# Reading the interface of a minibinder against an AsnC-family regulator

A histidine lies midway along a strand of the target, an AsnC-family transcriptional regulator from the TACK group of archaea. That strand and a neighbouring helical surface form the site for an 86-residue minibinder. All structures and outcomes here come from computed models of the interface, not from measurements.

Target: MDGLDIEILRELVRDGRITVSDLAKKLGVPRTTLDSRMRKLVESGIIKRFTALIDYKKIGYQITAFVLVQIKRRKPEQDKSNQEIFIEEIARESEGREDLPWIEEAHIITGDYDILLKVRARDMDELTRFLITELARHPDVERTHTMMVLKSPYSSVAPLEKFSP

Starting binder: MKFEEKYKKAKLKFELEIEEFEDGHFLSLNATLDYLKDGGKTKPKVDVDLPVFVAKGDDEEFEKIKKLIYEFYDAIYEIAKEEFLK

A model of the two together, with the target as the first chain:
Amino acid sequence: MDGLDIEILRELVRDGRITVSDLAKKLGVPRTTLDSRMRKLVESGIIKRFTALIDYKKIGYQITAFVLVQIKRRKPEQDKSNQEIFIEEIARESEGREDLPWIEEAHIITGDYDILLKVRARDMDELTRFLITELARHPDVERTHTMMVLKSPYSSVAPLEKFSP
Amino acid sequence: MKFEEKYKKAKLKFELEIEEFEDGHFLSLNATLDYLKDGGKTKPKVDVDLPVFVAKGDDEEFEKIKKLIYEFYDAIYEIAKEEFLK
């Protein structure tokens, strides 16, 4: 990955809808060069996918919470850790049931807890039902700790200043 | 306010505080739900802790957080009661 590739990534982070023609003009390169570079960035997995950033509060997801989960130690039944198996299970349940909150992120972490979830819920009943019926009653869950997000005054999608050609 | 209720297989405890100080309000909700028969020694299965301080003069923020705390309290109480039946 070279300086041109970094400039491509920076421009796409600013405007994912920029046309190949406009981007090629802006970067001072032939369109065919740009097409080839973008294809390579996608094929290599540096660009994971093209998508939109949505303000989910504006479409009804008013509640954001972080949930710490401690699970029981068990002998794995597969090549995956207990934490990975648990995350896959609750993610599948969340996607399959309309009355459960959206699990936006799940992380395996160090410390006293094993898993950190970021969840978005449409109302407090939805979040609480997940906490009680899907987590507290789960046979592998030892304990949970929930932290409500009161404000989100900052988020960033890219380290533009730290991401130099 | 403190509140504790036992069900056949669970115990629910709340501590809800709203305190006024010269420079603002302290609001907190602590809620725990323990399973009493989930094998051996029990730990809180659900633990919620929402301590927050709202400076004097920010009435909109105070009312917003107060509403959130009471909504969470109501949801935990109703759903725990529904789930565990007395």
């Amino acid at each position: 990955m070279d300086g041109l590739d970094i400039e491509i990534l920076r421009e796409l982070v600013r405007d994912g809808r920029i046309t190949v023609s406009d981007l090629a003009k802006k970067l001072g390169v032939p369109r065919t060069t740009l097409d080839s570079r973008m294809r390579k960035l996608v094929e290599s997995g540096i660009i994971k996918r093209f998508t939109a950033l949505i303000d989910y509060k504006k479409i009804g997801y008013q509640i954001t919470a972080f949930v710490l989960v401690q699970i029981k130690r068990r002998k794995p039944e597969q090549d995956k850790s207990n934490q990975e198996i648990f995350i896959e299970e609750i993610a599948r349940e969340s996607e399959g049931r309309e009355d459960l909150p959206w699990i936006e992120e799940a992380h395996i972490i160090t410390g006293d807890y094993d898993i950190l979830l970021k969840v978005r819920a449409r109302d407090m009943d939805e979040l609480t039902r997940f906490l009680i019926t899907e987590l507290a009653r789960h046979p592998d869950v030892e304990r949970t700790h929930t932290m409500m997000v009161l404000k989100s005054p900052y988020s960033s999608v890219a380290p533009l200043e730290k991401f130099s050609p | 306010m403190k509140f504790e209720e036992k069900y056949k297989k669970a115990k629910l405890k709340f501590e809800l505080e709203i305190e006024e100080f010269e420079d603002g309000h302290f609001l907190s909700l602590n809620a725990t739900l323990d399973y009493l028969k989930d094998g051996g020694k029990t730990k809180p299965k659900v633990d919620v802790d929402l301590p927050v301080f709202v400076a004097k003069g920010d009435d909109e923020e105070f009312e917003k957080i107060k509403k959130l705390i009471y909504e969470f309290y109501d949801a935990i109480y109703e759903i725990a009661k529904e789930e565990f039946l007395k």

Residues numbered above 100 are the target's, and the rest are the binder's unless marked otherwise. The binder's fourth strand pairs with the target strand around that histidine, H145. Its helix lies across M124, T128 and I132, and its third strand reaches A136 and R137. Each step tests one or more swaps against the baseline, the best design so far.

## Step 1: P44→S

P44, on the fourth strand, only grazes E142, R143 and T144. The variant brings a predicted gain in affinity and becomes the baseline. S44 hydrogen-bonds to the A136 backbone and rests against E142, while E83 gains a salt bridge with R129. Serine probably helps by offering a hydrogen-bond donor that proline lacks.

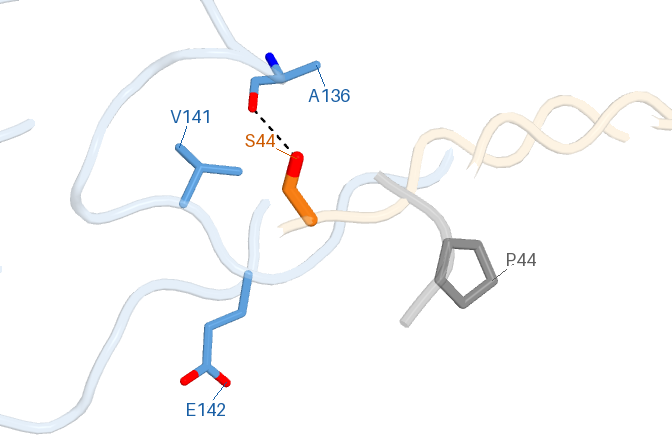
P44→S near target A136, V141 and E142, with the old binder overlaid on the new pose (old side chain gray, new orange, target blue). These views use one predicted model apiece and draw its polar contacts as dashes; the text goes by what most predictions agree on, which may be fewer bonds.

## Step 2: K45→E and L68→V

K45 pairs its backbone with E142 and T144, and L68, in the helix, leans on M124. No net effect on binding is predicted, so the baseline stands. E45 keeps the pairing and touches R143, while the shorter V68 hardly reaches M124 or M148. The swaps may offset each other, or both may matter little.

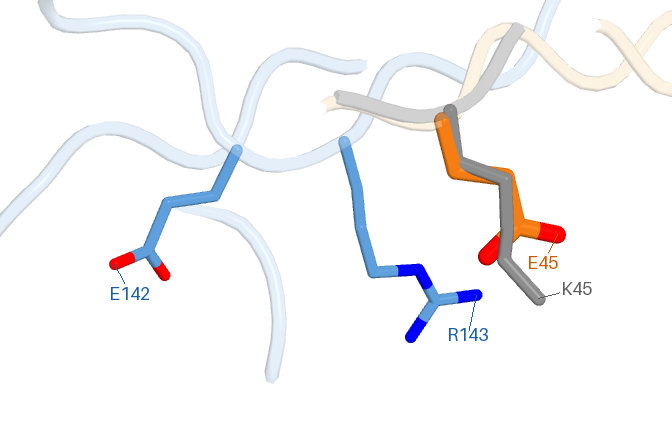
K45→E beside target E142 and R143.

## Step 3: Y35→W and I79→L

Y35, on the third strand, skims A136. I79 nestles among D125, T128, R129 and I132. The expected effect on affinity is detrimental, and the pair is dropped. The model cannot place this binder reliably, so contacts cannot tell us whether the larger ring or the altered branching is responsible.

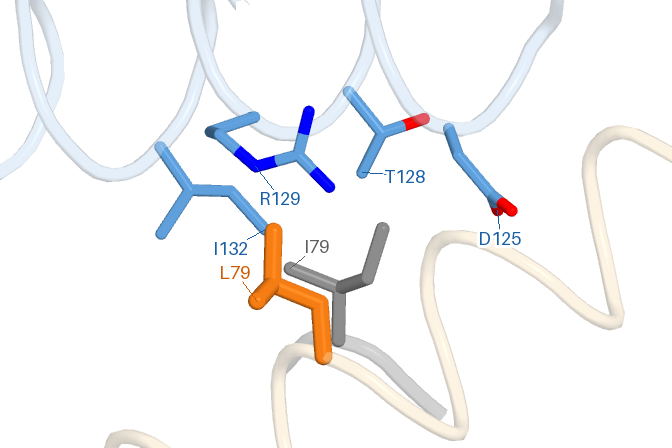
I79→L among target D125, T128, R129 and I132.

## Step 4: L33→F and I76→N

L33 rests on I132 from the third strand, and I76 on T128 from the helix. This binder is a weaker predicted hit than the baseline and is set aside. No dependable pose emerges. Crowding by phenylalanine or a polar amide in a greasy spot could each be the cause.

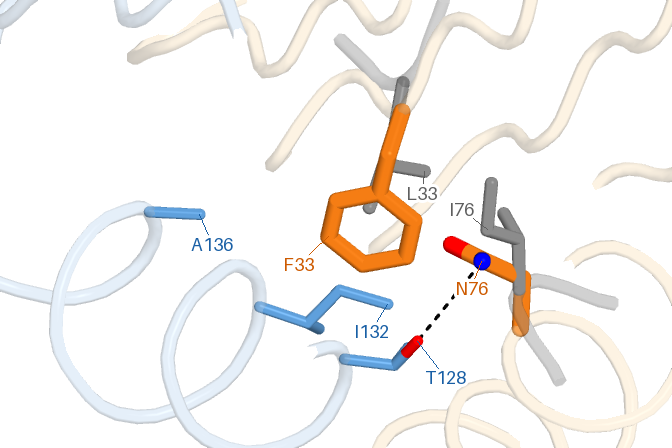
I76→N and L33→F near target T128, I132 and A136.

## Step 5: I79→Y

I79 sits against the target helix from D125 to I132. The variant shows reduced binding in the model and is not kept. Y79 hydrogen-bonds to D125 and R129, but L33 loses I132, A75 loses M124 and I76 loses T128. The ring seems to hold the neighbouring surfaces apart, costing more than its hydrogen bonds return.

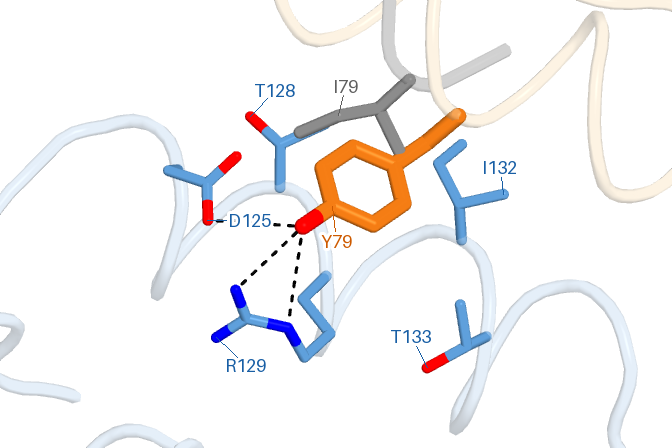
I79→Y among target D125, T128, R129, I132 and T133.

## Step 6: D47→E and F84→Y

D47 pairs with the T144 and T146 backbone and hydrogen-bonds to H145. F84, at the helix end, lies on I132 and R137. Adding these swaps should make binding tighter, and both carry forward.

E47 preserves the aspartate's contacts, and Y84 stays on R137 while hydrogen-bonding to the I132 backbone. K37 also reaches the H138 and V141 backbone, though L33 leaves I132. The new hydroxyl is a plausible contributor, but neither swap is tested alone.

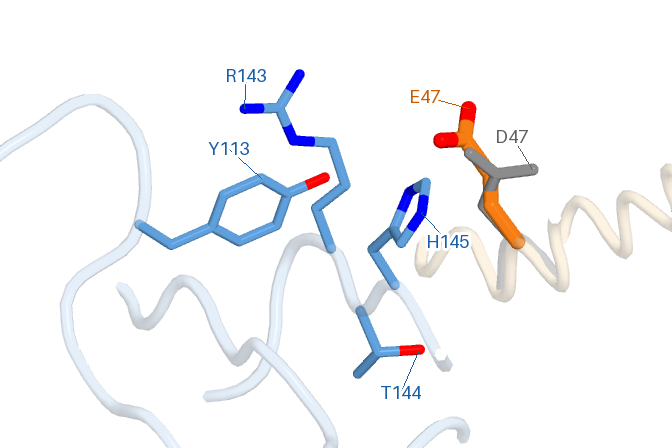
D47→E near target Y113, R143, T144 and H145.

## Step 7: V46→R

V46 points from the fourth strand onto I132. The result is a predicted loss of affinity, and valine stays. R46 hydrogen-bonds to the backbone of A136, H138, P139 and V141, but the binder adopts a different pose. A long, charged side chain probably cannot fit the valine's space in the original arrangement.

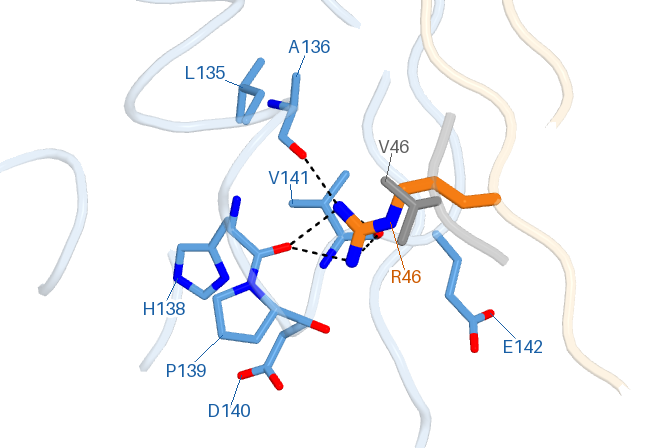
V46→R beside target L135 through E142, with the old binder overlaid on the new pose.

## Step 8: K37→D, T42→G, V48→I and Y84→K

K37 hydrogen-bonds to the H138 and V141 backbone, and Y84 engages I132 and R137. T42 brushes V141, E142 and the target's K72, while V48 brushes T146. A large impairment of binding is predicted, and the set is discarded.

There is no trustworthy pose to inspect. Aspartate cannot donate hydrogen bonds as lysine does, and K84 would put a positive charge near R137, but blame cannot be assigned to any one swap.

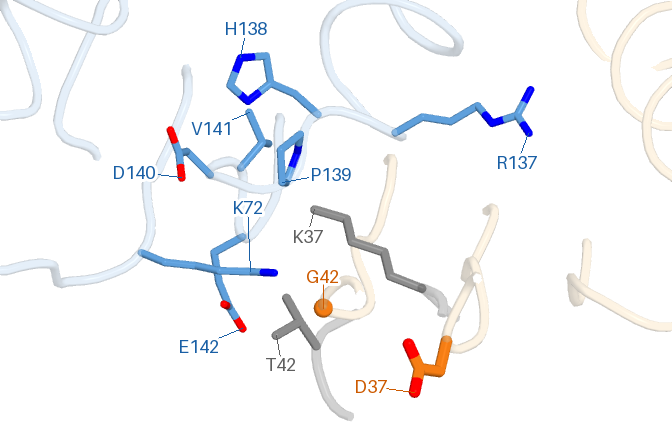
K37→D and T42→G near target K72 and R137 through E142.

## Step 9: F14→L and K45→E

F14, on the second strand, has no lasting target contact, and K45 pairs with E142 and T144. The computed effect on affinity is beneficial, making this the baseline.

L14 also stays off the interface. E45 forms a salt bridge with R143, hydrogen-bonds to H145 and now pairs with T144 and T146, a shift along the strand. L33 regains I132. An acid plausibly suits R143, but the same swap brought no predicted gain alongside L68→V, so the context or L14 may matter.

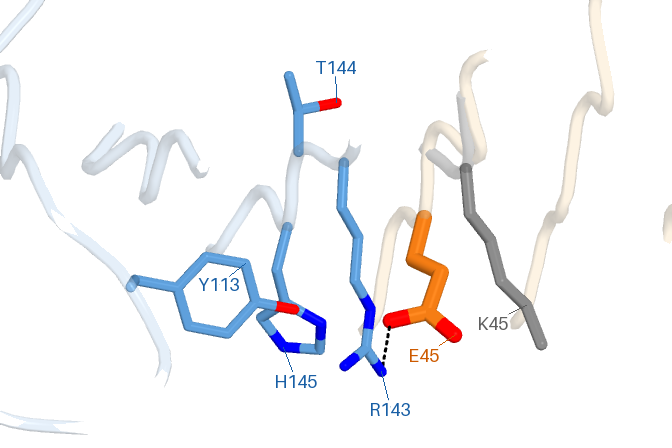
K45→E near target Y113, R143, T144 and H145, with the old binder overlaid on the new pose.

## Step 10: Y35→D, I65→V, E71→Y and E83→D

Y35 covers A136 and R137. Along the helix, I65 meets L150, E71 grazes M124, and E83 bridges R129 and R137. This binder is a far weaker predicted hit and goes no further. Its placement is too uncertain to explain why, although losing a ring and shortening side chains could remove both packing and reach.

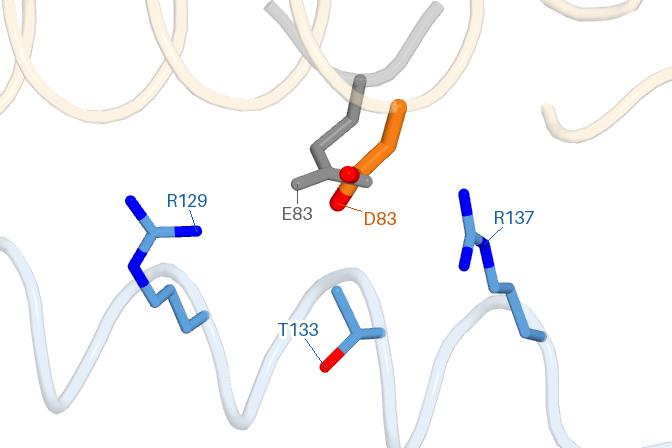
E83→D near target R129, T133 and R137.

## Step 11: T42→S, V48→I, D49→E and A75→S

T42 hydrogen-bonds to the A136 and V141 backbone, V48 touches M148, and D49 has no settled contact. A75 lies against M124 and T128. The variant shows improved binding in the model, and all four swaps join the baseline.

S75 keeps M124 and adds hydrogen bonds to D125 and T128. I48 reaches L131, E49 meets H145, and S44 takes over the A136 bond as S42 lets go. E45 returns to its earlier pairing. A small hydroxyl beside polar residues and extra hydrophobic reach both look favorable, though their shares cannot be separated.

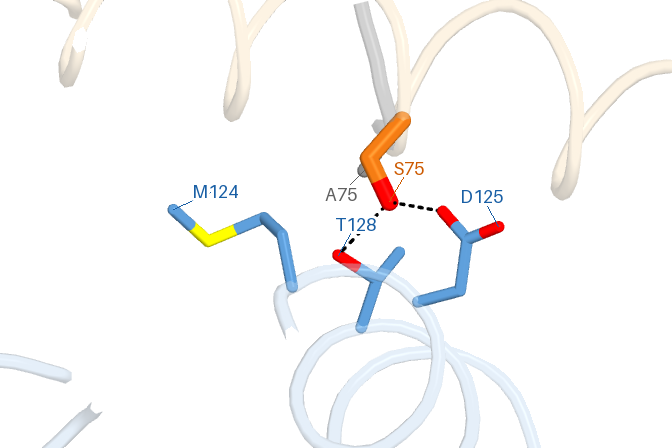
A75→S beside target M124, D125 and T128.

## Step 12: F72→Y

The binder's F72 sits on M124, L127 and M148. Adding the hydroxyl should make binding weaker, so phenylalanine stays. Y72 touches the same residues, while L50 loses M147 and I65 gains L150. These small shifts explain little; the likely cost is a polar group in a hydrophobic patch.

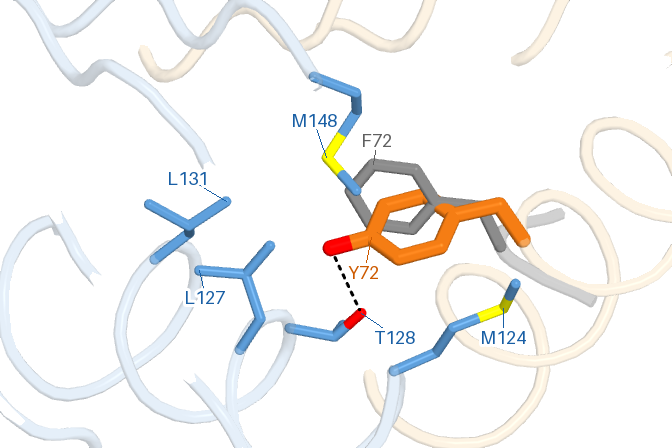
F72→Y among target M124, L127, T128, L131 and M148.

## Step 13: S75→T and I76→M

S75 hydrogen-bonds to D125 and T128, and I76 rests on T128. Predicted affinity falls, and neither swap is kept. T75 touches M124 and T128 without the serine's hydrogen bonds, M76 extends to I132, and S44 loses its contacts. The added bulk of either swap may disturb a close fit.

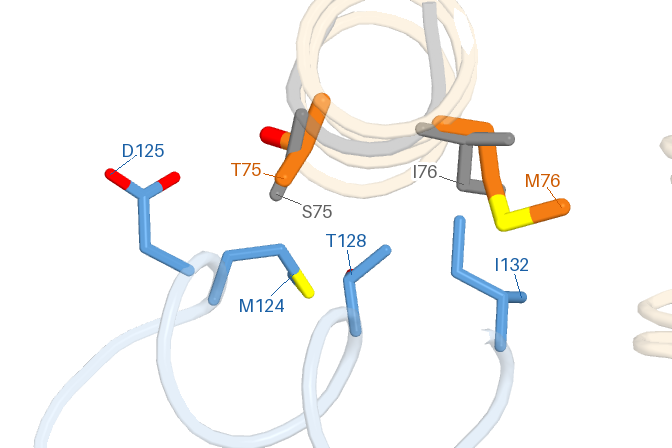
S75→T and I76→M near target M124, D125, T128 and I132.

## Step 14: S44→A, E45→N, L50→Y and E83→Y

S44 hydrogen-bonds to A136, E45 pairs with E142 and T144, L50 covers M147 and M148, and E83 bridges R129 and R137. The model predicts impaired binding, leaving the baseline in place.

N45 keeps the pairing and Y50 lies on M148 and L150. A44 loses the hydrogen bond, and Y83 touches T133 and R137 without the salt bridges. Those polar losses may contribute, but none is isolated.

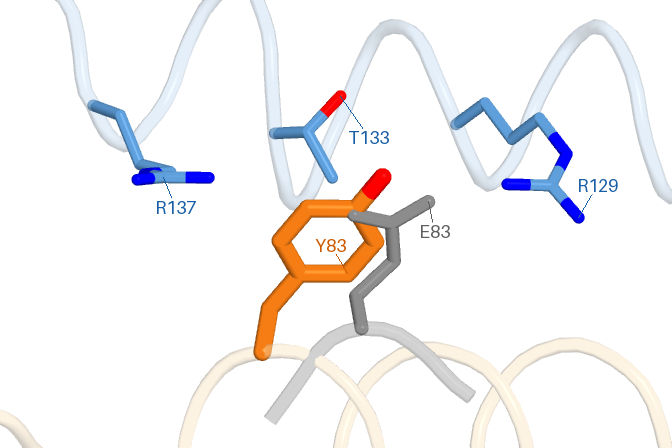
E83→Y near target R129, T133 and R137.

## Step 15: K64→R and L68→I

In the helix, K64 makes no consistent contact and L68 leans on M124. No appreciable effect on affinity is expected, and the baseline holds. R64 hydrogen-bonds to the L150 backbone but approaches the like charge of K151, while I68 trades M124 for L150. Gains and costs may cancel.

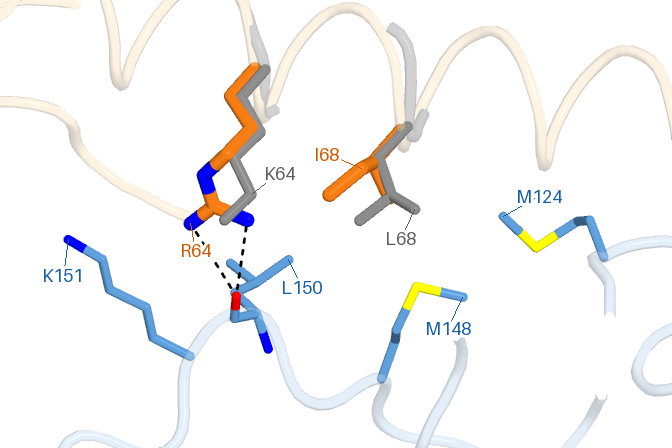
L68→I and K64→R near target M124, M148, L150 and K151.

## The resulting design

The best design comes from step 11 and carries F14→L, T42→S, P44→S, K45→E, D47→E, V48→I, D49→E, A75→S and F84→Y. Its predicted binding is far better than the starting binder's, and its interface is modelled with confidence.

Final binder: MKFEEKYKKAKLKLELEIEEFEDGHFLSLNATLDYLKDGGKSKSEVEIELPVFVAKGDDEEFEKIKKLIYEFYDSIYEIAKEEYLK

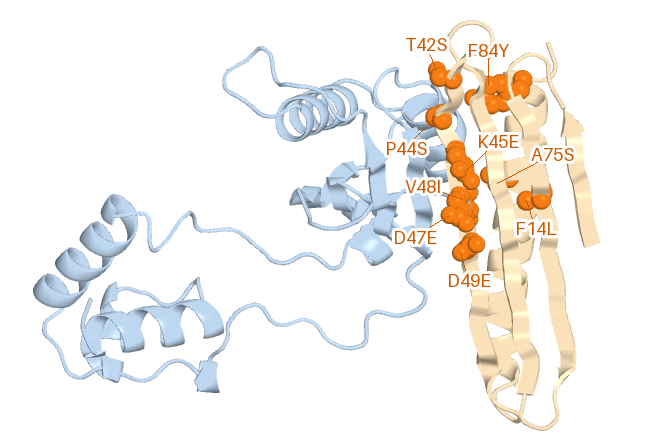
The whole final complex, with the target pale blue, the binder pale orange and the changed side chains as orange spheres.

## What this target wants

The predictions favor a binder strand that pairs with E142, T144 and T146 through positions 45 and 47, with acidic side chains at 47 and 49 beside H145. Serine at 44 and lysine at 37 supply hydrogen bonds to the target backbone between A136 and V141.

The hydrophobic surface of M124, L127, L131, I132 and M148 is best met by phenylalanine at 72 and aliphatic side chains at 33, 48, 50 and 79, with a compact valine at 46. Position 68 appears more tolerant. Around this core, the favored design places serine at 75 for D125 and T128, glutamates at 82 and 83 for the target's arginines, glutamate at 61 for K151, and tyrosine at 84 for I132 and R137. Most of these choices are supported by contacts or grouped swaps only.

The clearest things to avoid come from single swaps: arginine at 46 and tyrosine at 72 or 79. In these models, extra hydrogen-bonding groups do not pay when they intrude on close hydrophobic packing.